Q: The target is a putative bacterial pterin-4-alpha-carbinolamine dehydratase, and the binder is an antibody Fv, numbered sequentially along each chain.

Target: MTREEFEPMLKELKGWEIKNDERLLKSYKFNDFKSSLKLANEIGELAERENHHPDLLVRWGELGIELWTHAVGGLTESDFILAAKIDKIKE

Starting design: VH: QVQLKESGPGLVAPSQSLSITCTVSGFSLTKYNVHWVRQPPGKGLEWLGVIYKRGGASYNSALMSRVSISKDNSKSQVFLKMKSLQTDDTAMYYCARLNTQGGIKGIVLDYWGQGTSVTVSS VL: QAVVTQESALTTSPGETVTLTCRSSTGAITPAQLVNWVQEKPDHLFTGLIGGTSNRFPGVPARFSGSLIGDKAALTITGAQTEDEAIYFCALVFSRDMVFGGGTKLTVL

Backbone model:
């Protein structure tokens, strides 16, 4: 996707950033490891239902999320759709 | 002019490894992804994987334990390696370029190599 | 992994309109699958025709068009010509994989 294509979709998301116009990133903060792992599992179940899978980094007190479409090596509308659904998990 | 050319061994014994080189010209490997696709005799196309312009690769999930893709940007070469070949790995092997210049609507495997024949036989 | 299905063979005549279809085992094809259409001519000559469902690659004749019809992707050749005799593959983009159909052999008699 070009910047012109993804800018409108990005504005509808909460706290997501674009890296190199190719990756969609977000980080959640917590006070323990268990919370990070719990959210990662919830996102995993969503990803299986949507057949669209993020990269997840589970740390003590943090969950990092990276969305992209591996088959094309960049961003597609599917990445933004999943990001919006992830936002709804944590309203 | 954009060109991709595959070069491989032709004949490989079962259980051996395959190495194929895709040499590209007319574009930079730092600006385009390159895909590998194969076609068994009398069959359709099977996607093997992709190497990204920025580095790194992804593979067909059914084959990912056996397939490795790498490149040398300065030599304009992309490499396909497969392990533990069997007779059903016999195919024409192609590299192809992914065009992303038209944004999402312009994503297409636009230029393909001529292919290289690989036969797995004792 | 998804299975992508195409007609194995179709026959048409010069000047006729013919439509090739592409169906996914995952359900209805949407713009998210970024459908590609690829032409194979004799001696393994592959060229990209259409990407992003409907966008012609530069130099592709205007008689080739791509669309979504119902749950399927379609390649329509309006006014088929003898040089259009070829094998046509669709490809669908999924999260981690690109999946090709089995190919349609188009004969123009």

How does this design sit on the target?

A: All structures and binding effects here are computed predictions, not measurements. The Fv gathers around the target loop from W68 to G73. Heavy L98 and light V93 rest against target V72, whose backbone forms a hydrogen bond with heavy N33. Heavy Y52 lies against target W68 and G73 and bonds to the H70 backbone.

Light S95 touches target H52 and pairs backbones with H70 and A71, while light R96 also bonds to H70. Farther out, heavy R54 forms a salt bridge with target E22, and heavy I104 meets target M1, E5 and T76.

Q: Light F94W: keep or toss, binding-wise?

A: Either. Predicted binding is about the same, so the baseline, the best design so far, stays. Both rings only graze target N51, T69 and A71.

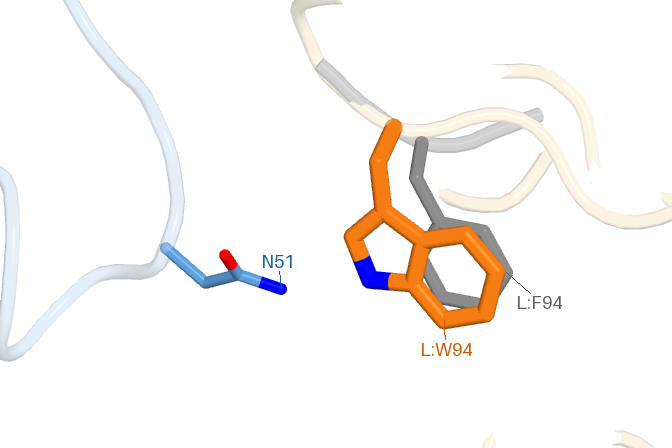
Light F94W near target N51, with the old side chain gray, the new one orange and the target blue. These views use one predicted model apiece and draw its polar contacts as dashes; the text follows the consensus of the predictions, so the two can differ.

Q: Is the interaction likely to be reinforced by light T53K?

A: Yes, likely reinforced, and this becomes the baseline. The threonine in CDR-L2 has no lasting contact, whereas the longer, positive lysine forms a salt bridge with target E77. Contacts shift elsewhere too: heavy H35 bonds to the target A71 backbone and heavy I107 meets V72, while light V93 slips off V72. The charge pair may therefore be only part of the gain.

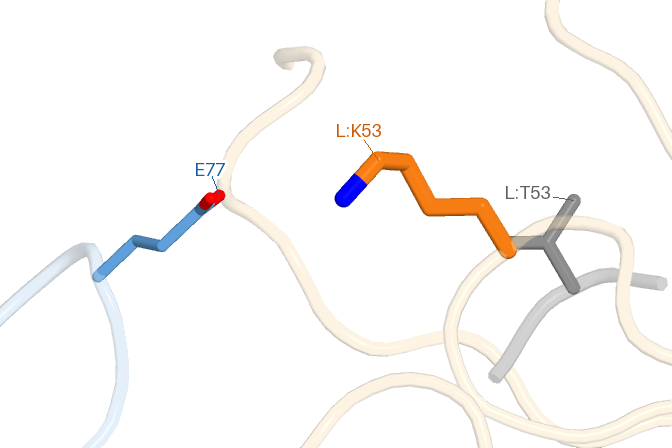
Light T53K with target E77.

Q: Does the heavy Y52F variant bind more tightly than the baseline?

A: No, it is predicted to bind about as tightly, and is set aside. Removing the hydroxyl costs the bond to the target H70 backbone, but the ring still covers W68, H70 and G73. The ring seems to matter more.

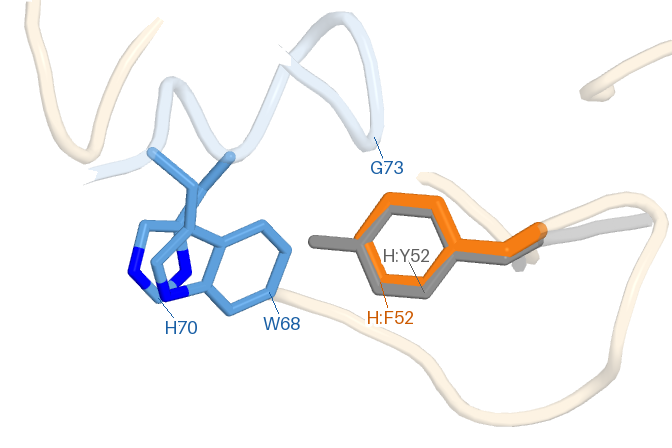
Heavy Y52F with target W68, H70 and G73.

Q: Is binding diminished in the light P31D/V93Y variant?

A: Yes, predicted binding is greatly diminished. Light Y93 presses against target A71 and V72, which valine only skims, and light 31 stays at the fringe of target E77. The ring may crowd the loop, or the aspartate may repel E77; this trial cannot separate them.

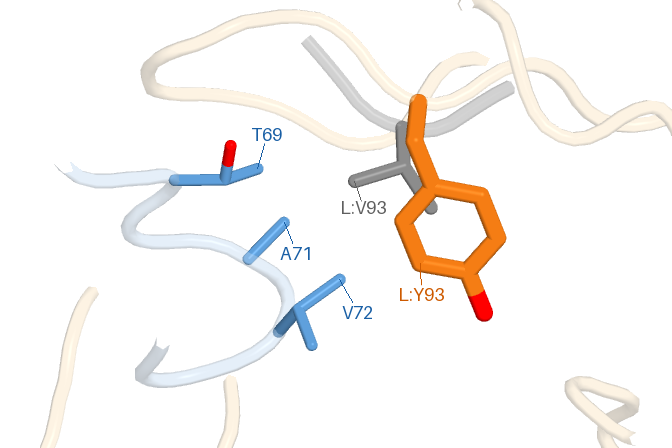
Light V93Y with target T69, A71 and V72.

Q: Does heavy S58D/L98Y bring about stronger binding?

A: No, modelled binding weakens. Heavy D58 keeps serine's hydrogen bond to target H70, and heavy Y98 still touches V72. The losses lie elsewhere: heavy I104 leaves target T76, and light R96 loses a salt bridge it makes to target D55 in the baseline. Neither mutation can be blamed alone.

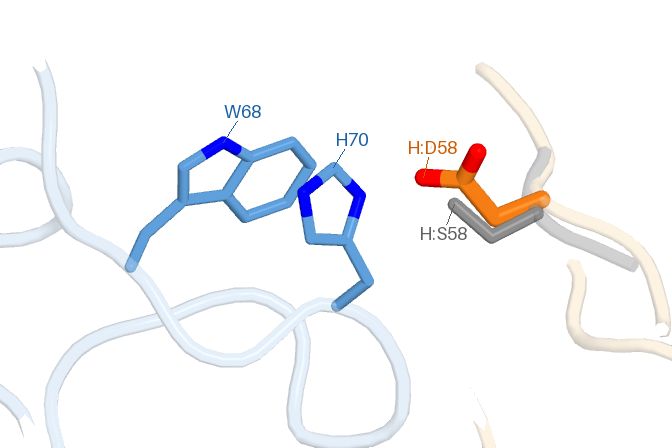
Heavy S58D with target W68 and H70.

Q: Heavy L98F: keep or toss?

A: Either, as computed binding hardly moves; the leucine stays. Both side chains lean on target V72, suggesting that this nonpolar contact accepts a branched chain or a plain ring.

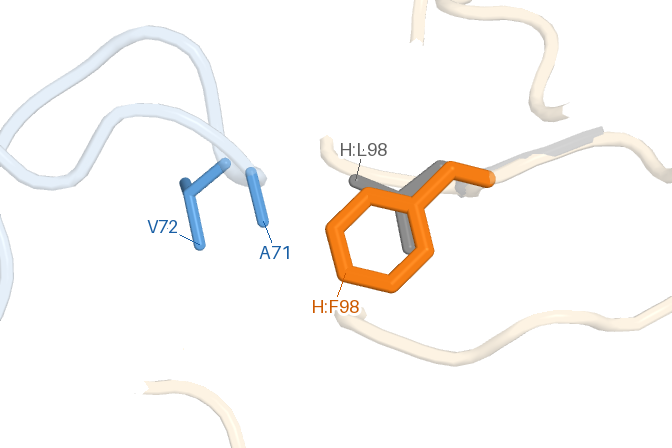
Heavy L98F with target A71 and V72.

Q: Is heavy I107W/light D97H likely to reinforce the interaction?

A: No, it is likely undermined. Heavy W107 adds target T76 to its V72 contact, while light 97 stays marginal beside A71. Heavy I104 shifts from target E5 toward M9 and E77, and heavy H35 loses its bond to A71. The new contacts may not repay that rearrangement.

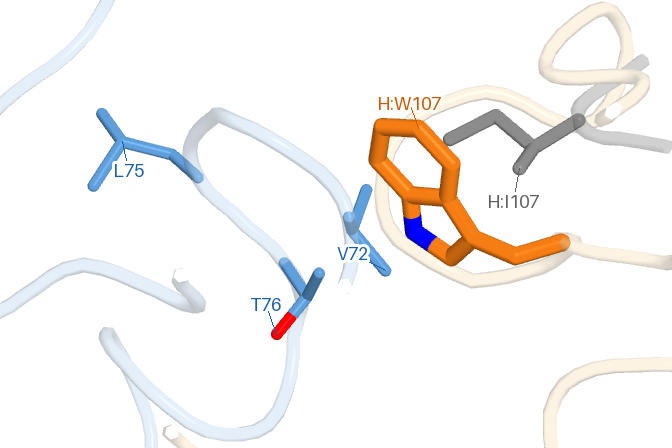
Heavy I107W with target V72, L75 and T76.

Q: Does heavy Y52F/light R96K bind more tightly than the baseline?

A: No, less tightly, by prediction. Heavy F52 again lacks the backbone bond. Light K96 still touches target H70 but loses arginine's hydrogen bond to it and the salt bridge to D55. Since heavy Y52F alone is neutral, suspicion falls on lysine, whose small charged tip may not span both partners.

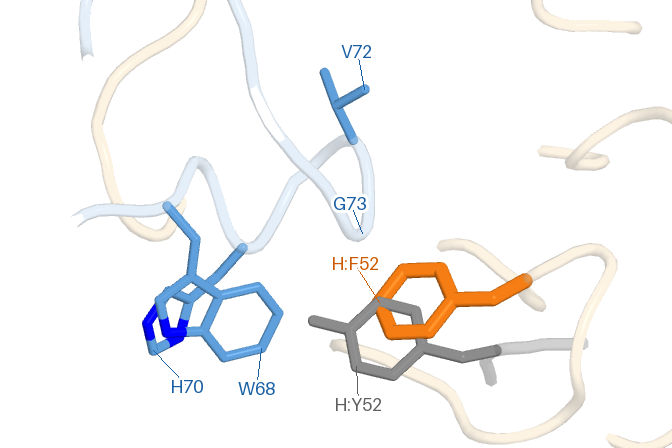
Heavy Y52F with target W68, H70, V72 and G73.

Q: Is binding diminished with light S95R/R96D?

A: No, it is predicted to be about level, and the baseline stays. Light D96 gives up target D55 and nearly all contact with H70. Light R95, however, keeps serine's backbone bonds and takes over the D55 salt bridge, which plausibly compensates.

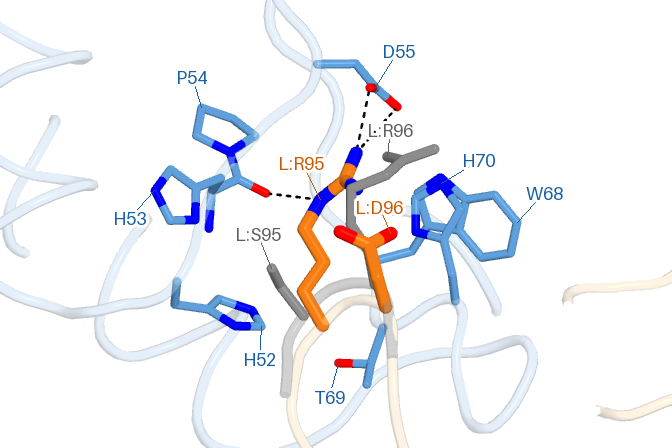
Light S95R/R96D with target H52, H53, D55 and H70.

Q: Does light P31R bring about stronger binding?

A: No, expected binding roughly matches the baseline, so proline stays. Arginine turns a glancing contact with target E77 into a salt bridge, but the bonds from heavy H35 to target A71 and heavy I104 to target E5 disappear, perhaps cancelling the benefit.

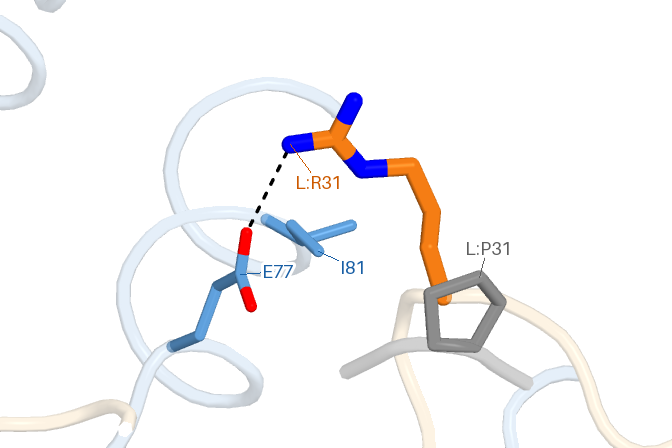
Light P31R with target E77 and I81.

Q: Heavy N33D/light S95R: keep or toss?

A: Toss; predicted binding worsens sharply. Heavy D33 loses asparagine's bond to the target V72 backbone, and heavy H35 loses its bond to A71. Light R95 gains target D55 as light R96 loses it. An unpaired negative charge beside nonpolar V72 is a plausible cost, though it is not isolated here.

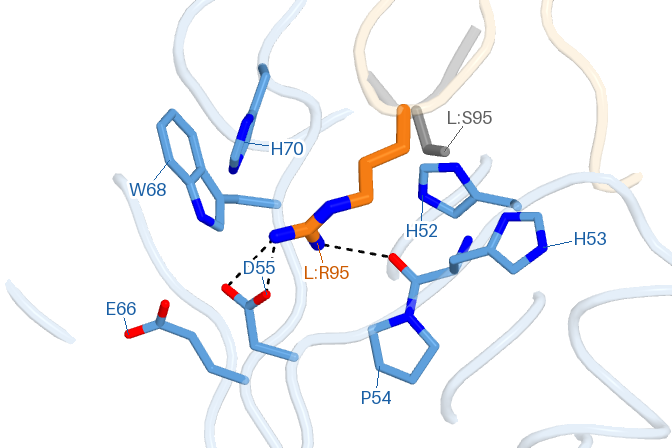
Light S95R with target H52, H53, D55 and H70.

Q: Is the interaction likely to be reinforced by heavy N33L/H35L?

A: No, likely left as is, and the pair is not adopted. Heavy L33 trades the backbone bond for nonpolar contact with target V72, while heavy L35 loses histidine's hold on A71. A gain at one position could be masking a loss at the other.

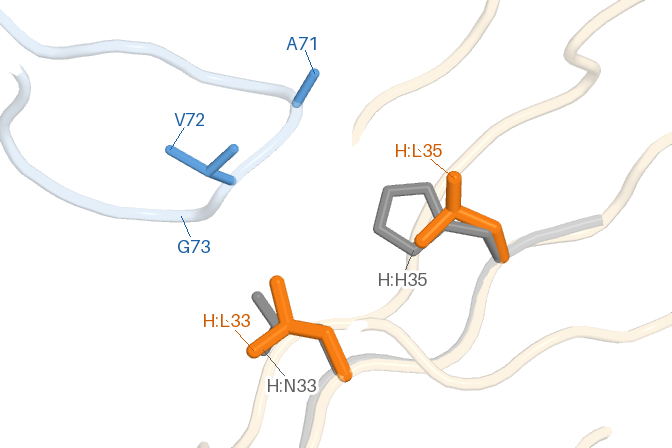
Heavy N33L/H35L with target A71, V72 and G73.

Q: Does heavy N33L/Y52F bind more tightly than the baseline?

A: Yes, more tightly in the prediction, and both mutations carry forward. Each gives up a bond to the target backbone, leaving heavy L33 against V72 and heavy F52 against W68 and G73. Heavy H35 also settles against target A71. Because heavy Y52F alone is neutral, the leucine appears to make the difference in this pairing, probably by matching valine's nonpolar surface.

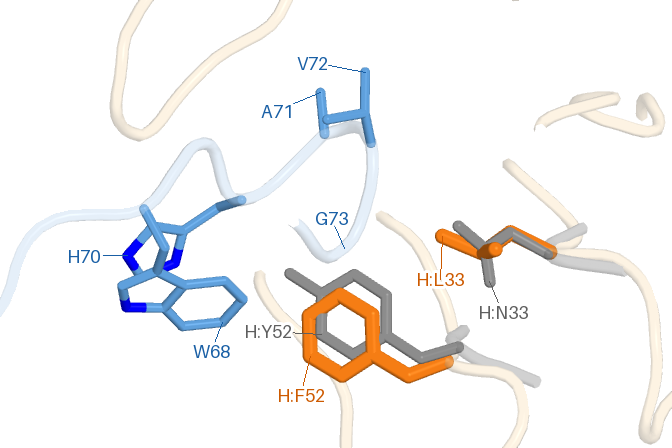
Heavy N33L/Y52F with target W68, H70, A71, V72 and G73.

Q: Is binding diminished in the heavy K53R/light S95Q variant?

A: No, predicted binding is enhanced, making this the baseline. Where lysine has no stable partner, heavy R53 forms a salt bridge with target E22 and bonds to the G73 backbone. Light Q95 keeps serine's contacts and adds bonds to the target backbone at W68 and A71. Arginine's broad tip and glutamine's longer reach both offer more ways to bond, so either or both may be responsible.

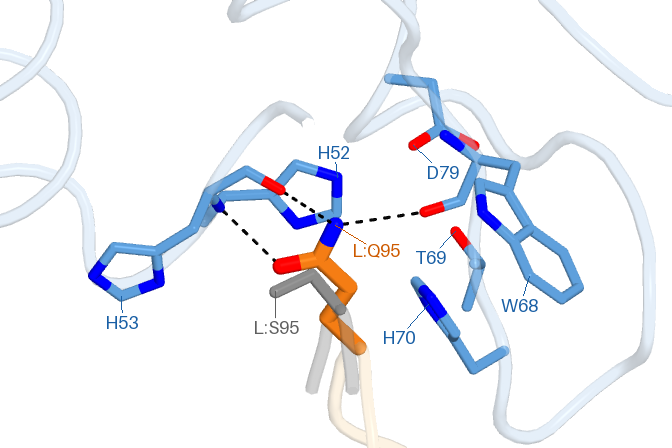
Light S95Q with target H52, H53, W68 and H70.

Q: Does heavy K105Y bring about stronger binding?

A: No, computed binding is much the same, so lysine stays. Either residue merely brushes target E5.

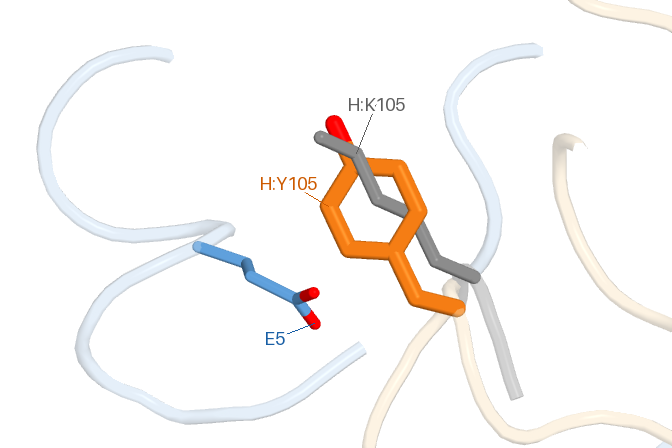
Heavy K105Y with target E5.

Q: Heavy R53V/light R96H: keep or toss?

A: Toss; modelled binding is far worse. Heavy V53 lets go of target E22 and G73. Light H96 still touches target H70 but loses both the hydrogen bond to it and the D55 salt bridge. Removing charge pairs on both chains probably explains the drop, despite light K53 regaining a bridge to target E77 that has lapsed in the baseline.

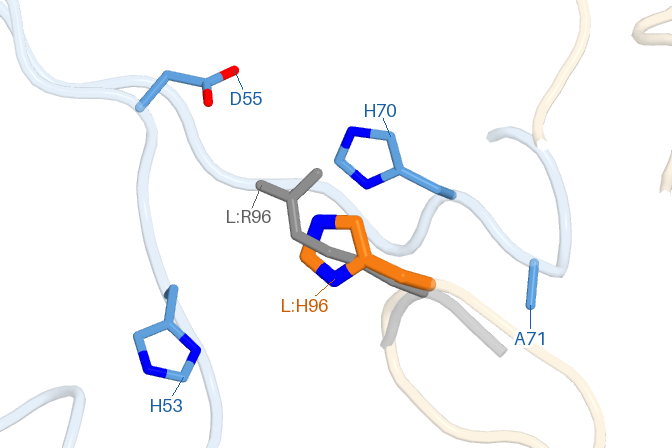
Light R96H with target H53, D55, H70 and A71.

Q: Is light N55R likely to reinforce the interaction?

A: No, it is likely unchanged, and asparagine stays. Neither residue holds a contact with the target, so the added charge apparently finds no partner.

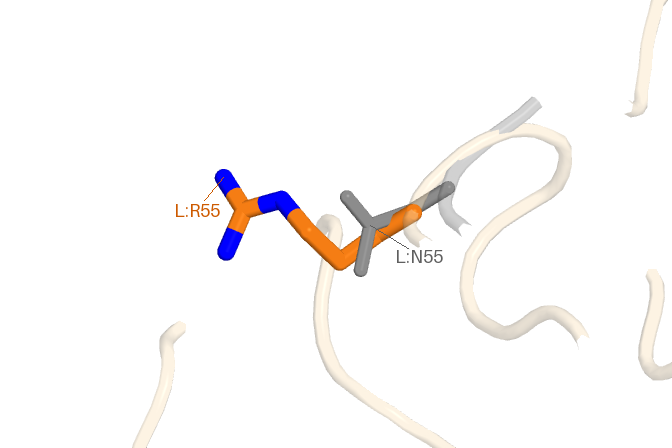
Light N55R, with no target residue close enough to be drawn.

Q: Does heavy H35W/R54N bind more tightly than the baseline?

A: No, it is expected to bind less tightly. Heavy W35 preserves the bond to the target A71 backbone, but heavy N54 loses the E22 salt bridge, and heavy R53 loses its bond to G73. The missing charge is a reasonable suspect, although tryptophan's bulk may contribute.

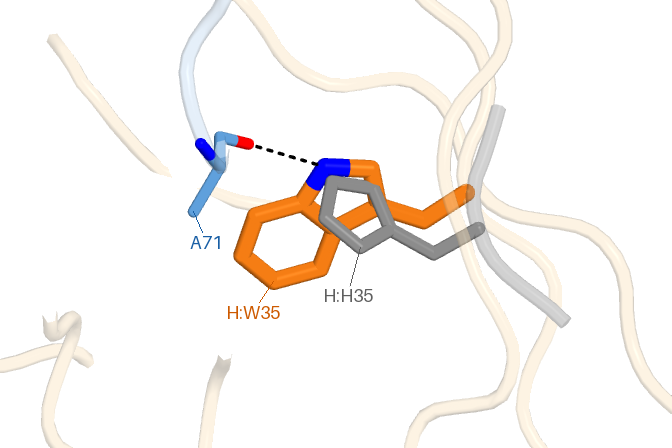
Heavy H35W with target A71.

Q: Which design comes out best overall?

A: The one carrying heavy N33L/Y52F/K53R and light T53K/S95Q. It is predicted to bind far better than the start, with a confidently modelled interface.

Final design: VH: QVQLKESGPGLVAPSQSLSITCTVSGFSLTKYLVHWVRQPPGKGLEWLGVIFRRGGASYNSALMSRVSISKDNSKSQVFLKMKSLQTDDTAMYYCARLNTQGGIKGIVLDYWGQGTSVTVSS VL: QAVVTQESALTTSPGETVTLTCRSSTGAITPAQLVNWVQEKPDHLFTGLIGGKSNRFPGVPARFSGSLIGDKAALTITGAQTEDEAIYFCALVFQRDMVFGGGTKLTVL

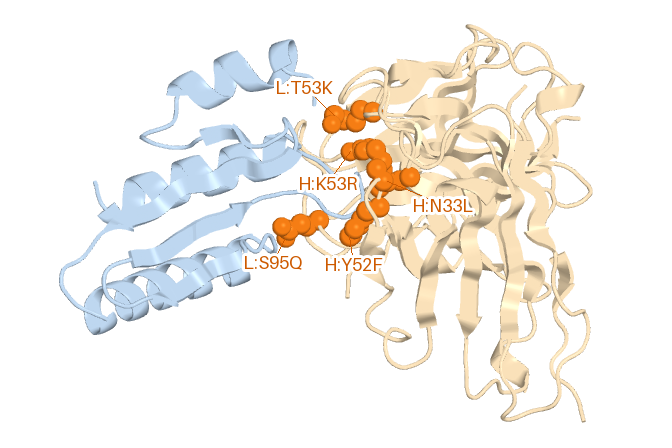
The whole final complex, with the target pale blue, the binder pale orange and side chains that differ from the start as orange spheres.

Q: What does this target want from a binder?

A: The predictions favor nonpolar cover for the target's central loop: heavy L33, L98 and I107 around V72, and an aromatic ring at heavy 52 against W68 and H70. Heavy I104 extends the contact to target M1, E5 and T76, while heavy H35 and light Q95 supply hydrogen bonds to the target backbone.

Around that core, they favor arginines facing acids: heavy 53 and 54 at target E22, and light 96 at target D55, though light 95 seems able to stand in. Lysine at light 53 also helps, although its bridge to target E77 is absent from the final model.

They give no reward for changes that barely reach the target. They caution against removing those arginines without replacement, placing acids at heavy 33 or light 31, and adding bulky rings at light 93 or heavy 107, though each of these warnings rests on paired mutations.